The target is an NAD(P)-dependent oxidoreductase from Gammaproteobacteria.

Target sequence: MKVLVLGATGNIGGHILAEALTRGHELTVLIREASKAETLPSGVKAVVGDIDTLDANGDLLSQQDVVIAAVRPPQGQETLLVEMTDKLLKVTDKHKVRLVLSGGAGGLLSPKADQRRLIDDPDYVGPGWKEIAIACAEQLTHCQDSGFSHWTYLAPAAFIGGTEKLGQFRIGTDTLVTDEKGQSKISLPDLATALIDEVEVPQFNGACFTVAY

Starting minibinder sequence: SRAERLRREFREEIERVRDRYGEEERESAEALFDHVARHQGEDSAEEALAIFEENGNDIQALYDNVVY

The predicted pose of the binder on its target:
Amino acid sequence: MKVLVLGATGNIGGHILAEALTRGHELTVLIREASKAETLPSGVKAVVGDIDTLDANGDLLSQQDVVIAAVRPPQGQETLLVEMTDKLLKVTDKHKVRLVLSGGAGGLLSPKADQRRLIDDPDYVGPGWKEIAIACAEQLTHCQDSGFSHWTYLAPAAFIGGTEKLGQFRIGTDTLVTDEKGQSKISLPDLATALIDEVEVPQFNGACFTVAY
Amino acid sequence: SRAERLRREFREEIERVRDRYGEEERESAEALFDHVARHQGEDSAEEALAIFEENGNDIQALYDNVVY
Repeated sequence: MKVLVLGATGNIGGHILAEALTRGHELTVLIREASKAETLPSGVKAVVGDIDTLDANGDLLSQQDVVIAAVRPPQGQETLLVEMTDKLLKVTDKHKVRLVLSGGAGGLLSPKADQRRLIDDPDYVGPGWKEIAIACAEQLTHCQDSGFSHWTYLAPAAFIGGTEKLGQFRIGTDTLVTDEKGQSKISLPDLATALIDEVEVPQFNGACFTVAY
Repeated sequence: SRAERLRREFREEIERVRDRYGEEERESAEALFDHVARHQGEDSAEEALAIFEENGNDIQALYDNVVY
């Protein structure tokens, strides 16, 4: 497939890029600075630009089978996440290309019986990262309320870490997936596996899904 | 306990960067670490400590791995 990746130089985005390359997909990445091309694996086409210039690059978008966005706002500017997402939804709709977002868990429900929002559950979202978690919750709401259906939103587990690729994990939709101890974990390689599985065989068009062990 | 050891080790690594970070930032990082240890388990806390150390005791790197 022809895949355009935004945020490929980030931690999650780099794992997504590696997984897509291993599967034989044709990768183009959007980088904000030409110097970032030095960090990319061989066989990846780099285009310098940002979200605001994508519409001017309409030929680039119309050639793609899918756009994957794994972007993160600067610390202290978490509200930019929602603005960037609204722009992506509109430009990808205009150019008739699927959008897959690697997002955050903030838009999920807590697994506890009170059906609390995850952002309101201090067992999963502490005060030190509540701002980005709220922005991720708003990001998902904007997808859901957009009237578009060409998007898919992957919410990770509560803890993302480790380098193991187990190749198996559980899939949920609106509620954080946890083990019997209430822990919610996914490795970076397995998060990327889940995202590229969805790219190859769509199951969550216009929807959110979440993965954990 | 393993959790008490990990918490003590993280506290030591945070103290080494008191010239780079203010008290509020360091306390917030300790609270994040304690949260991971309590709610995601000792294996996850050990991974968080390793991420912190491997990135030169960078508080932002810690947040980048648990942020929603």

All structures and binding outcomes here are computed predictions, and none has been measured experimentally.

## Variant 1: position 39

The starting design serves as the first reference, the best design so far. Binder histidine 39, in helix 2, packs against the target's Asp123 and is mutated to phenylalanine. This variant is predicted to bind on par with the reference, which stays. Phe39 touches the same aspartate, suggesting that either ring will do.

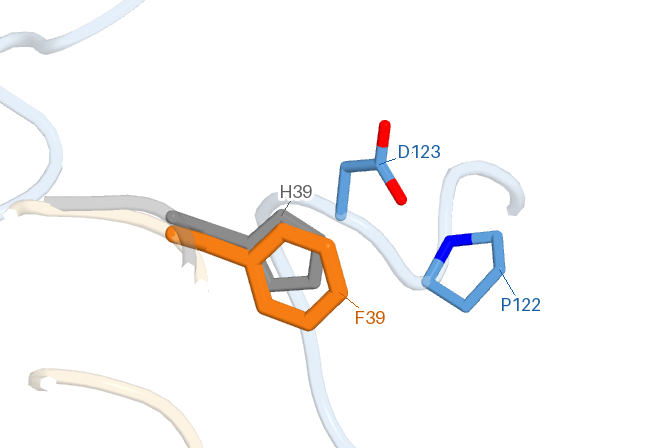
Histidine 39 to phenylalanine beside target Pro122 and Asp123, with the old side chain gray, the new one orange and target residues blue. The close-ups each come from a single predicted structure, whose polar contacts are dashed; the discussion ignores those that don't recur across predictions.

## Variant 2: position 32

Binder leucine 32, which rests on the target's Trp129 from helix 2, becomes lysine. The mutation is a predicted loss for binding and is dropped. Lys32 still reaches Trp129 and adds a hydrogen bond to the neighboring Gly128 backbone. That bond probably does not repay the cost of putting a charge where a branched hydrocarbon covered the aromatic ring.

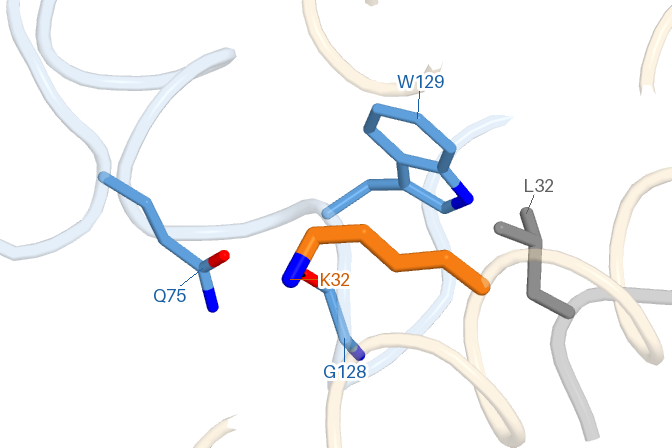
Leucine 32 to lysine, with target Gln75, Gly128 and Trp129.

## Variant 3: position 44

Binder serine 44, in helix 3, lies against the target's Phe159 and changes to glutamate. This is predicted to weaken binding greatly, so serine stays. The variant has no reliable modelled placement on the target. A longer, charged side chain may be hard to accommodate against the nonpolar ring.

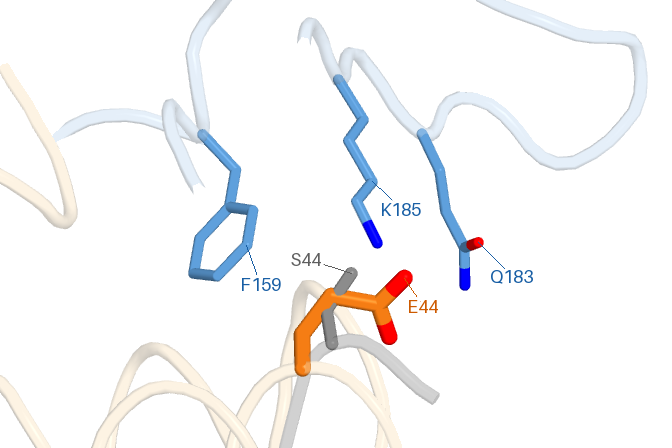
Serine 44 to glutamate, with target Phe159, Gln183 and Lys185.

## Variant 4: positions 31 and 36

Binder helix 2 takes two mutations, alanine 31 to glutamate and valine 36 to isoleucine. Ala31 has no lasting target contact, while Val36 touches the target's Phe159. Relative to the reference, the pair strengthens the predicted association, and this variant becomes the reference.

Glu31 also stays clear of the target, Ile36 keeps the Phe159 contact, and binder Val66 gains a backbone-to-backbone hydrogen bond with target Ile160. Isoleucine's extra carbon may cover the ring better, but neither mutation is tested alone.

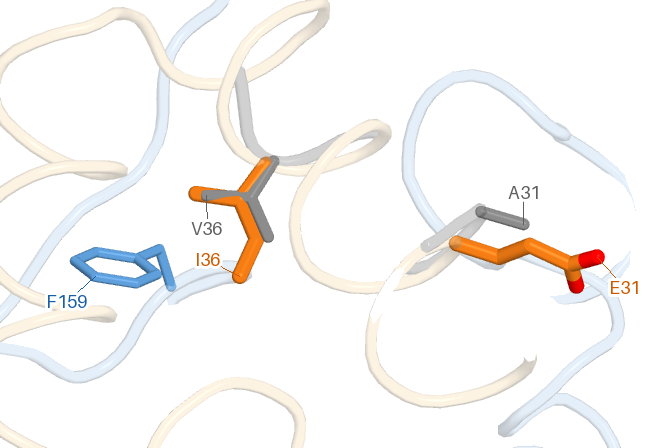
Valine 36 to isoleucine and alanine 31 to glutamate, with target Phe159.

## Variant 5: positions 28 and 48

Binder serine 28 becomes arginine, and alanine 48 becomes aspartate. Ser28 only grazes the target's Gly128, while Ala48, in helix 3, sits against Phe159. The predicted binding is much looser than the reference's, and both mutations are discarded. No dependable arrangement of the complex emerges. A carboxylate beside Phe159 is a plausible cause, though the bulky arginine could also contribute.

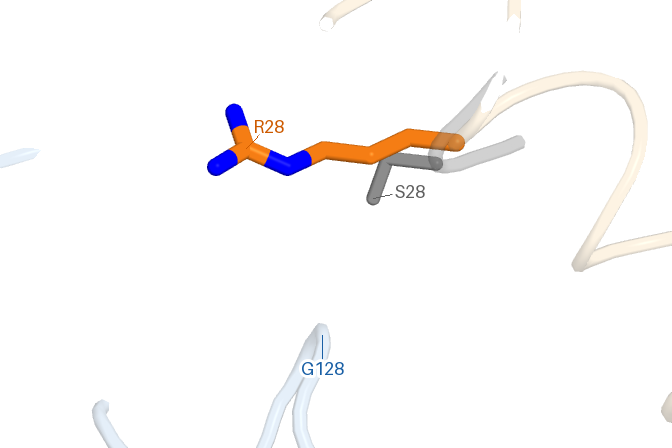
Serine 28 to arginine near target Gly128, with the variant laid onto the earlier design's pose.

## Variant 6: positions 35 and 66

Binder histidine 35 becomes glutamine, and valine 66 becomes leucine. His35 hydrogen-bonds to the backbone of target Pro122 and packs against Tyr124 and Trp129. Val66, in helix 4, touches target Phe159 and bonds to the Ile160 backbone. With these mutations in place, the reference is expected to be by far the better binder, and it stays.

Gln35 still touches Trp129, but trades its packing on Tyr124 and its Pro122 bond for a bond to the Tyr124 backbone. Leu66 loses valine's contacts and merely brushes target Trp129 and Ala158. Either mutation could be responsible for loosening the fit around these aromatic residues.

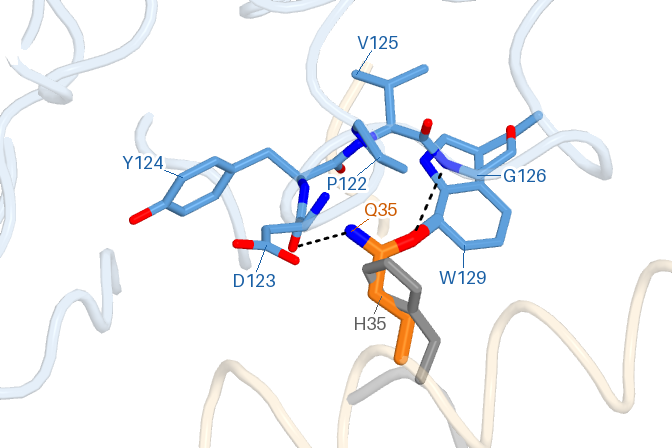
Histidine 35 to glutamine, with target residues Pro122 through Gly126 and Trp129.

## Variant 7: positions 44 and 63

Binder serine 44, against target Phe159, becomes threonine, and tyrosine 63, against target Trp129, becomes glutamate. This variant is expected to bind far more weakly than the reference and is set aside.

Thr44 still meets Phe159, but Glu63 leaves Trp129 and scarcely reaches target Gln75. Binder Gln40 also loses its packing on target Phe159 and Gln183. Removing the aromatic ring may be costly, or threonine's branch may displace its neighbors.

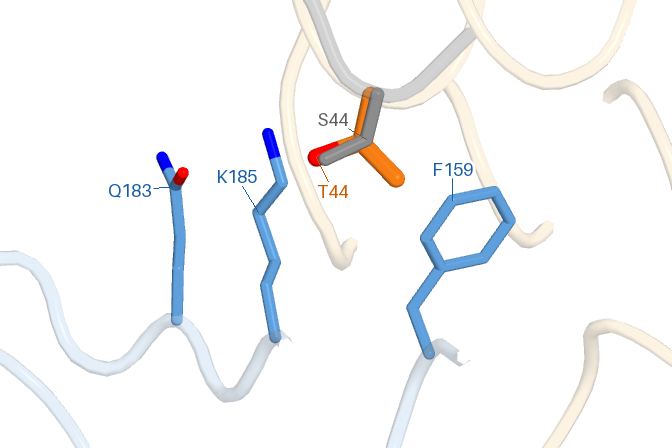
Serine 44 to threonine, with target Phe159, Gln183 and Lys185.

## Variant 8: positions 44 and 67

Binder serine 44 becomes lysine, and valine 67 becomes isoleucine. The serine touches target Phe159, and the valine, in the binder's tail, touches Trp129. The pair is a large predicted loss for binding and is not kept. The model cannot place this variant with confidence. Lysine may share glutamate's difficulty beside Phe159, although the effect of Ile67 cannot be separated out.

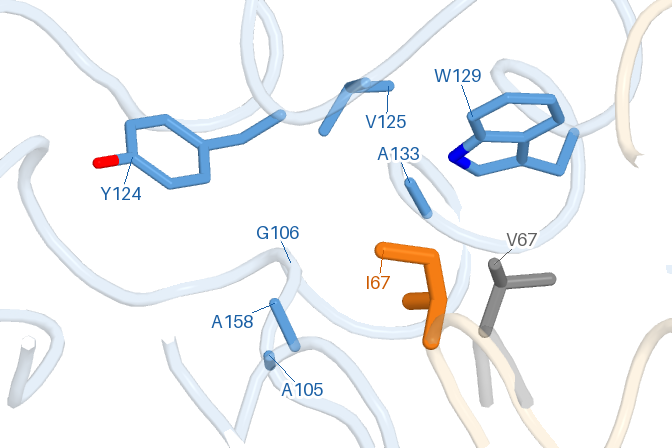
Valine 67 to isoleucine, with target residues including Tyr124, Val125, Trp129 and Ala158.

## Variant 9: position 65

Binder asparagine 65, in helix 4, touches and hydrogen-bonds to the target's Asn11 and is lengthened to glutamine. This is predicted to leave binding about as it is, so the reference stands. Gln65 moves to target Phe159 and the Ile160 backbone, while binder Val66 gives up its contacts there. One residue seems to take over its neighbor's job with little net effect.

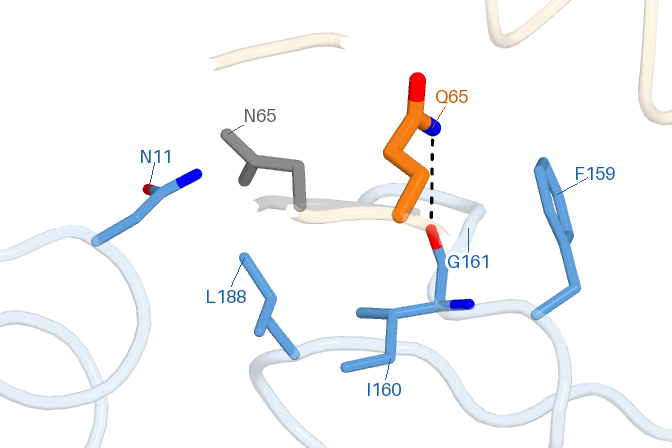
Asparagine 65 to glutamine, with target Asn11, Phe159, Ile160, Gly161 and Leu188.

## Variant 10: position 44

Binder serine 44, beside target Phe159, now becomes arginine. Relative to the reference, this sharply weakens the predicted association, and serine is retained. Again the complex has no trustworthy structure. Taken with the glutamate result, this suggests that the position tolerates long side chains of either charge poorly.

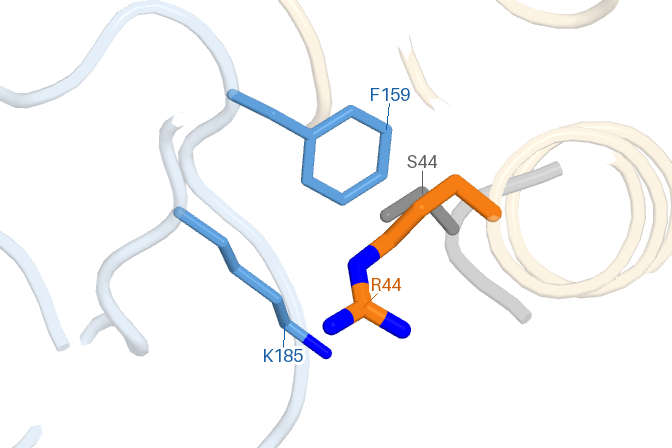
Serine 44 to arginine, with target Phe159 and Lys185.

## Variant 11: positions 40 and 44

Binder glutamine 40 becomes phenylalanine, and serine 44 becomes glutamine. Both original residues touch target Phe159, and Gln40 also packs against Gln183 and hydrogen-bonds to the Ser184 backbone. The modelled binding is looser than the reference's, so neither mutation is kept.

Phe40 shifts to target Ala158 and makes a backbone hydrogen bond with Gln183, but the Ser184 bond is gone. Gln44 reaches target Phe159 and Lys185, while binder Glu47 loses its salt bridge to that lysine. The lost polar contacts may explain the decline. A longer, neutral residue can apparently fit at position 44, though perhaps at a cost.

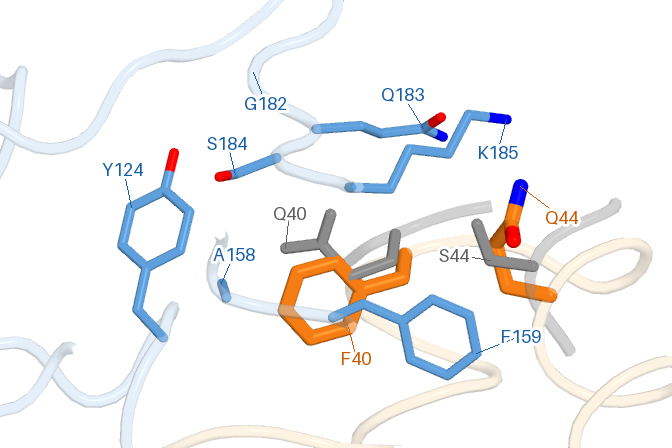
Glutamine 40 to phenylalanine and serine 44 to glutamine, with target residues including Ala158, Phe159, Gln183, Ser184 and Lys185.

## Variant 12: positions 48 and 64

Binder alanine 48 and aspartate 64 both become tryptophan. Ala48 lies against target Phe159, and Asp64 forms a salt bridge with target Arg72. If these mutations go ahead, the reference is predicted to bind much better than the variant, so it stays. No credible binding arrangement is found. Tryptophan may crowd the space that alanine occupies, and it cannot replace aspartate's charge pairing.

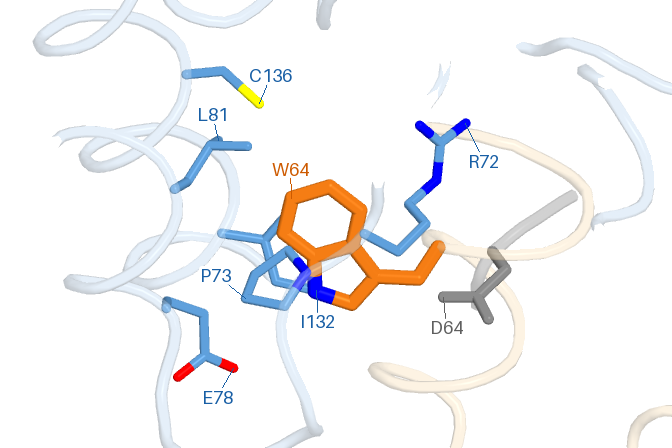
Aspartate 64 to tryptophan, with target residues including Arg72, Pro73, Glu78 and Ile132.

## Variant 13: position 40

Binder glutamine 40, which contacts target Phe159, Gln183 and the Ser184 backbone, becomes arginine. This variant is predicted to show far weaker binding than the reference and is dropped. Its position on the target is uncertain. Since phenylalanine also appears in a poorer variant, the size and neutral amide of glutamine may suit this spot particularly well.

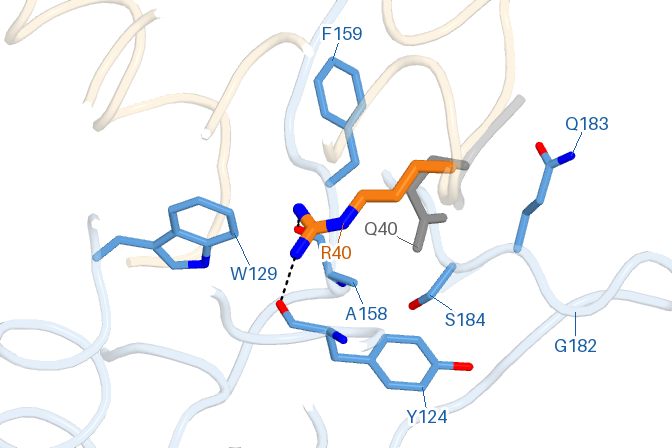
Glutamine 40 to arginine, with target residues including Phe159, Gly182, Gln183 and Ser184.

## Variant 14: position 51

Binder isoleucine 51, in helix 3, lightly touches target Ile160 and Gly161 and becomes asparagine. The mutation is a large predicted gain for binding, and this variant becomes the reference.

Asn51 makes no persistent target contact. Binder Asn65 moves from target Asn11 to Phe159 and the Ile160 backbone, while binder Val66 leaves Phe159 and Tyr63 leaves Trp129. The smaller residue may let helix 4 settle differently. However, position 65 makes similar contacts in variants 7 and 9 without an overall gain, so the contacts do not fully explain the result.

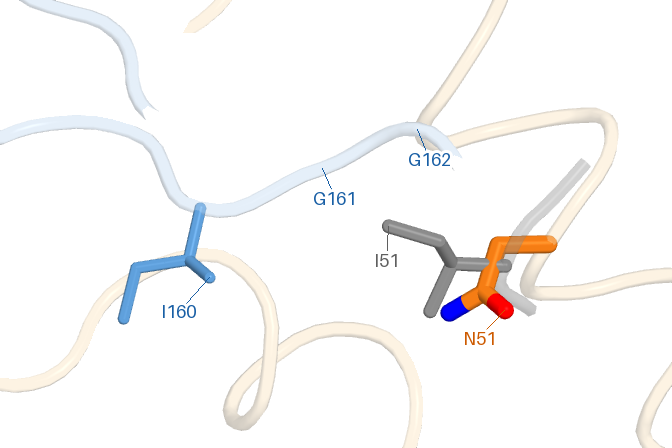
Isoleucine 51 to asparagine, with target Ile160, Gly161 and Gly162.

## Variant 15: positions 60 and 68

Binder glutamine 60 becomes aspartate, and tyrosine 68 becomes serine. Gln60 just grazes target Arg72 and Gln75. Tyr68, at the end of the tail, packs widely against target residues including Ala105, Tyr124, Val125, Trp129 and Ala158, and hydrogen-bonds to the target backbone. Together the mutations are predicted to strengthen binding, and both are carried forward.

Asp60 only skims Gln75. Ser68 hydrogen-bonds to the backbone of target Gly103 and touches Pro156, while binder Val66 and Val67 now pack against Trp129. Removing the bulky ring may let the tail seat better, though Asp60 could also contribute.

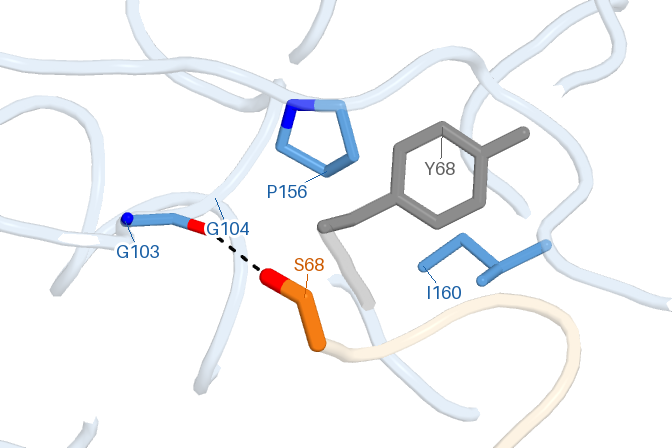
Tyrosine 68 to serine, with target Gly103, Gly104, Pro156 and Ile160 and the old binder laid onto the new pose.

## The best design and what the target favors

Variant 15 is the best design overall, with a confidently modelled interface and far better predicted binding than the start. It carries Glu31, Ile36, Asn51, Asp60 and Ser68.

Final sequence: SRAERLRREFREEIERVRDRYGEEERESAEELFDHIARHQGEDSAEEALANFEENGNDIDALYDNVVS

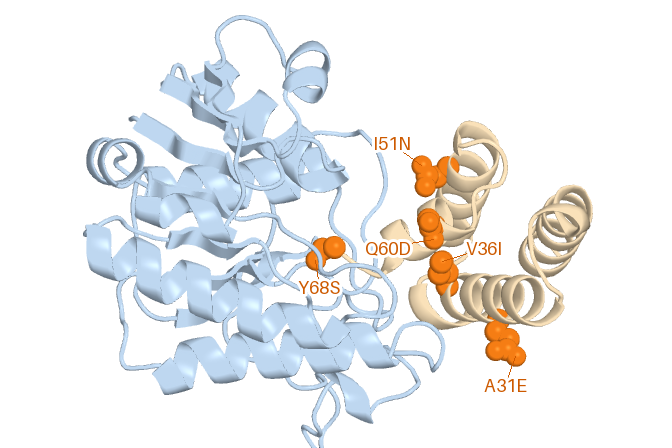
The whole final complex, with the target pale blue, the binder pale orange and side chains that differ from the start as orange spheres.

The predictions favor a binder built around the target's Trp129 and Phe159. Trp129 is covered by nonpolar or ring-bearing side chains: binder Leu32, His35, Tyr63, Val66 and Val67. Phe159 is surrounded by uncharged ones: hydrophobic Ile36, small Ser44 and Ala48, and the amides Gln40 and Asn65.

Polar contacts complete the modelled interface. Binder His35, Gln40, Asn65 and Ser68 bond to the target backbone, while Glu47 and Asp64 pair with target Lys185 and Arg72. Position 39 accepts either ring tried, and position 65 either amide. Asparagine is favored over isoleucine at 51, and a small polar residue at 68 does well alongside Asp60.

The predictions argue most directly against lysine at 32, arginine at 40 and long charged side chains at 44. Paired mutations also suggest avoiding charge or bulk at 48 and keeping the rings at 35 and 63 and the acid at 64.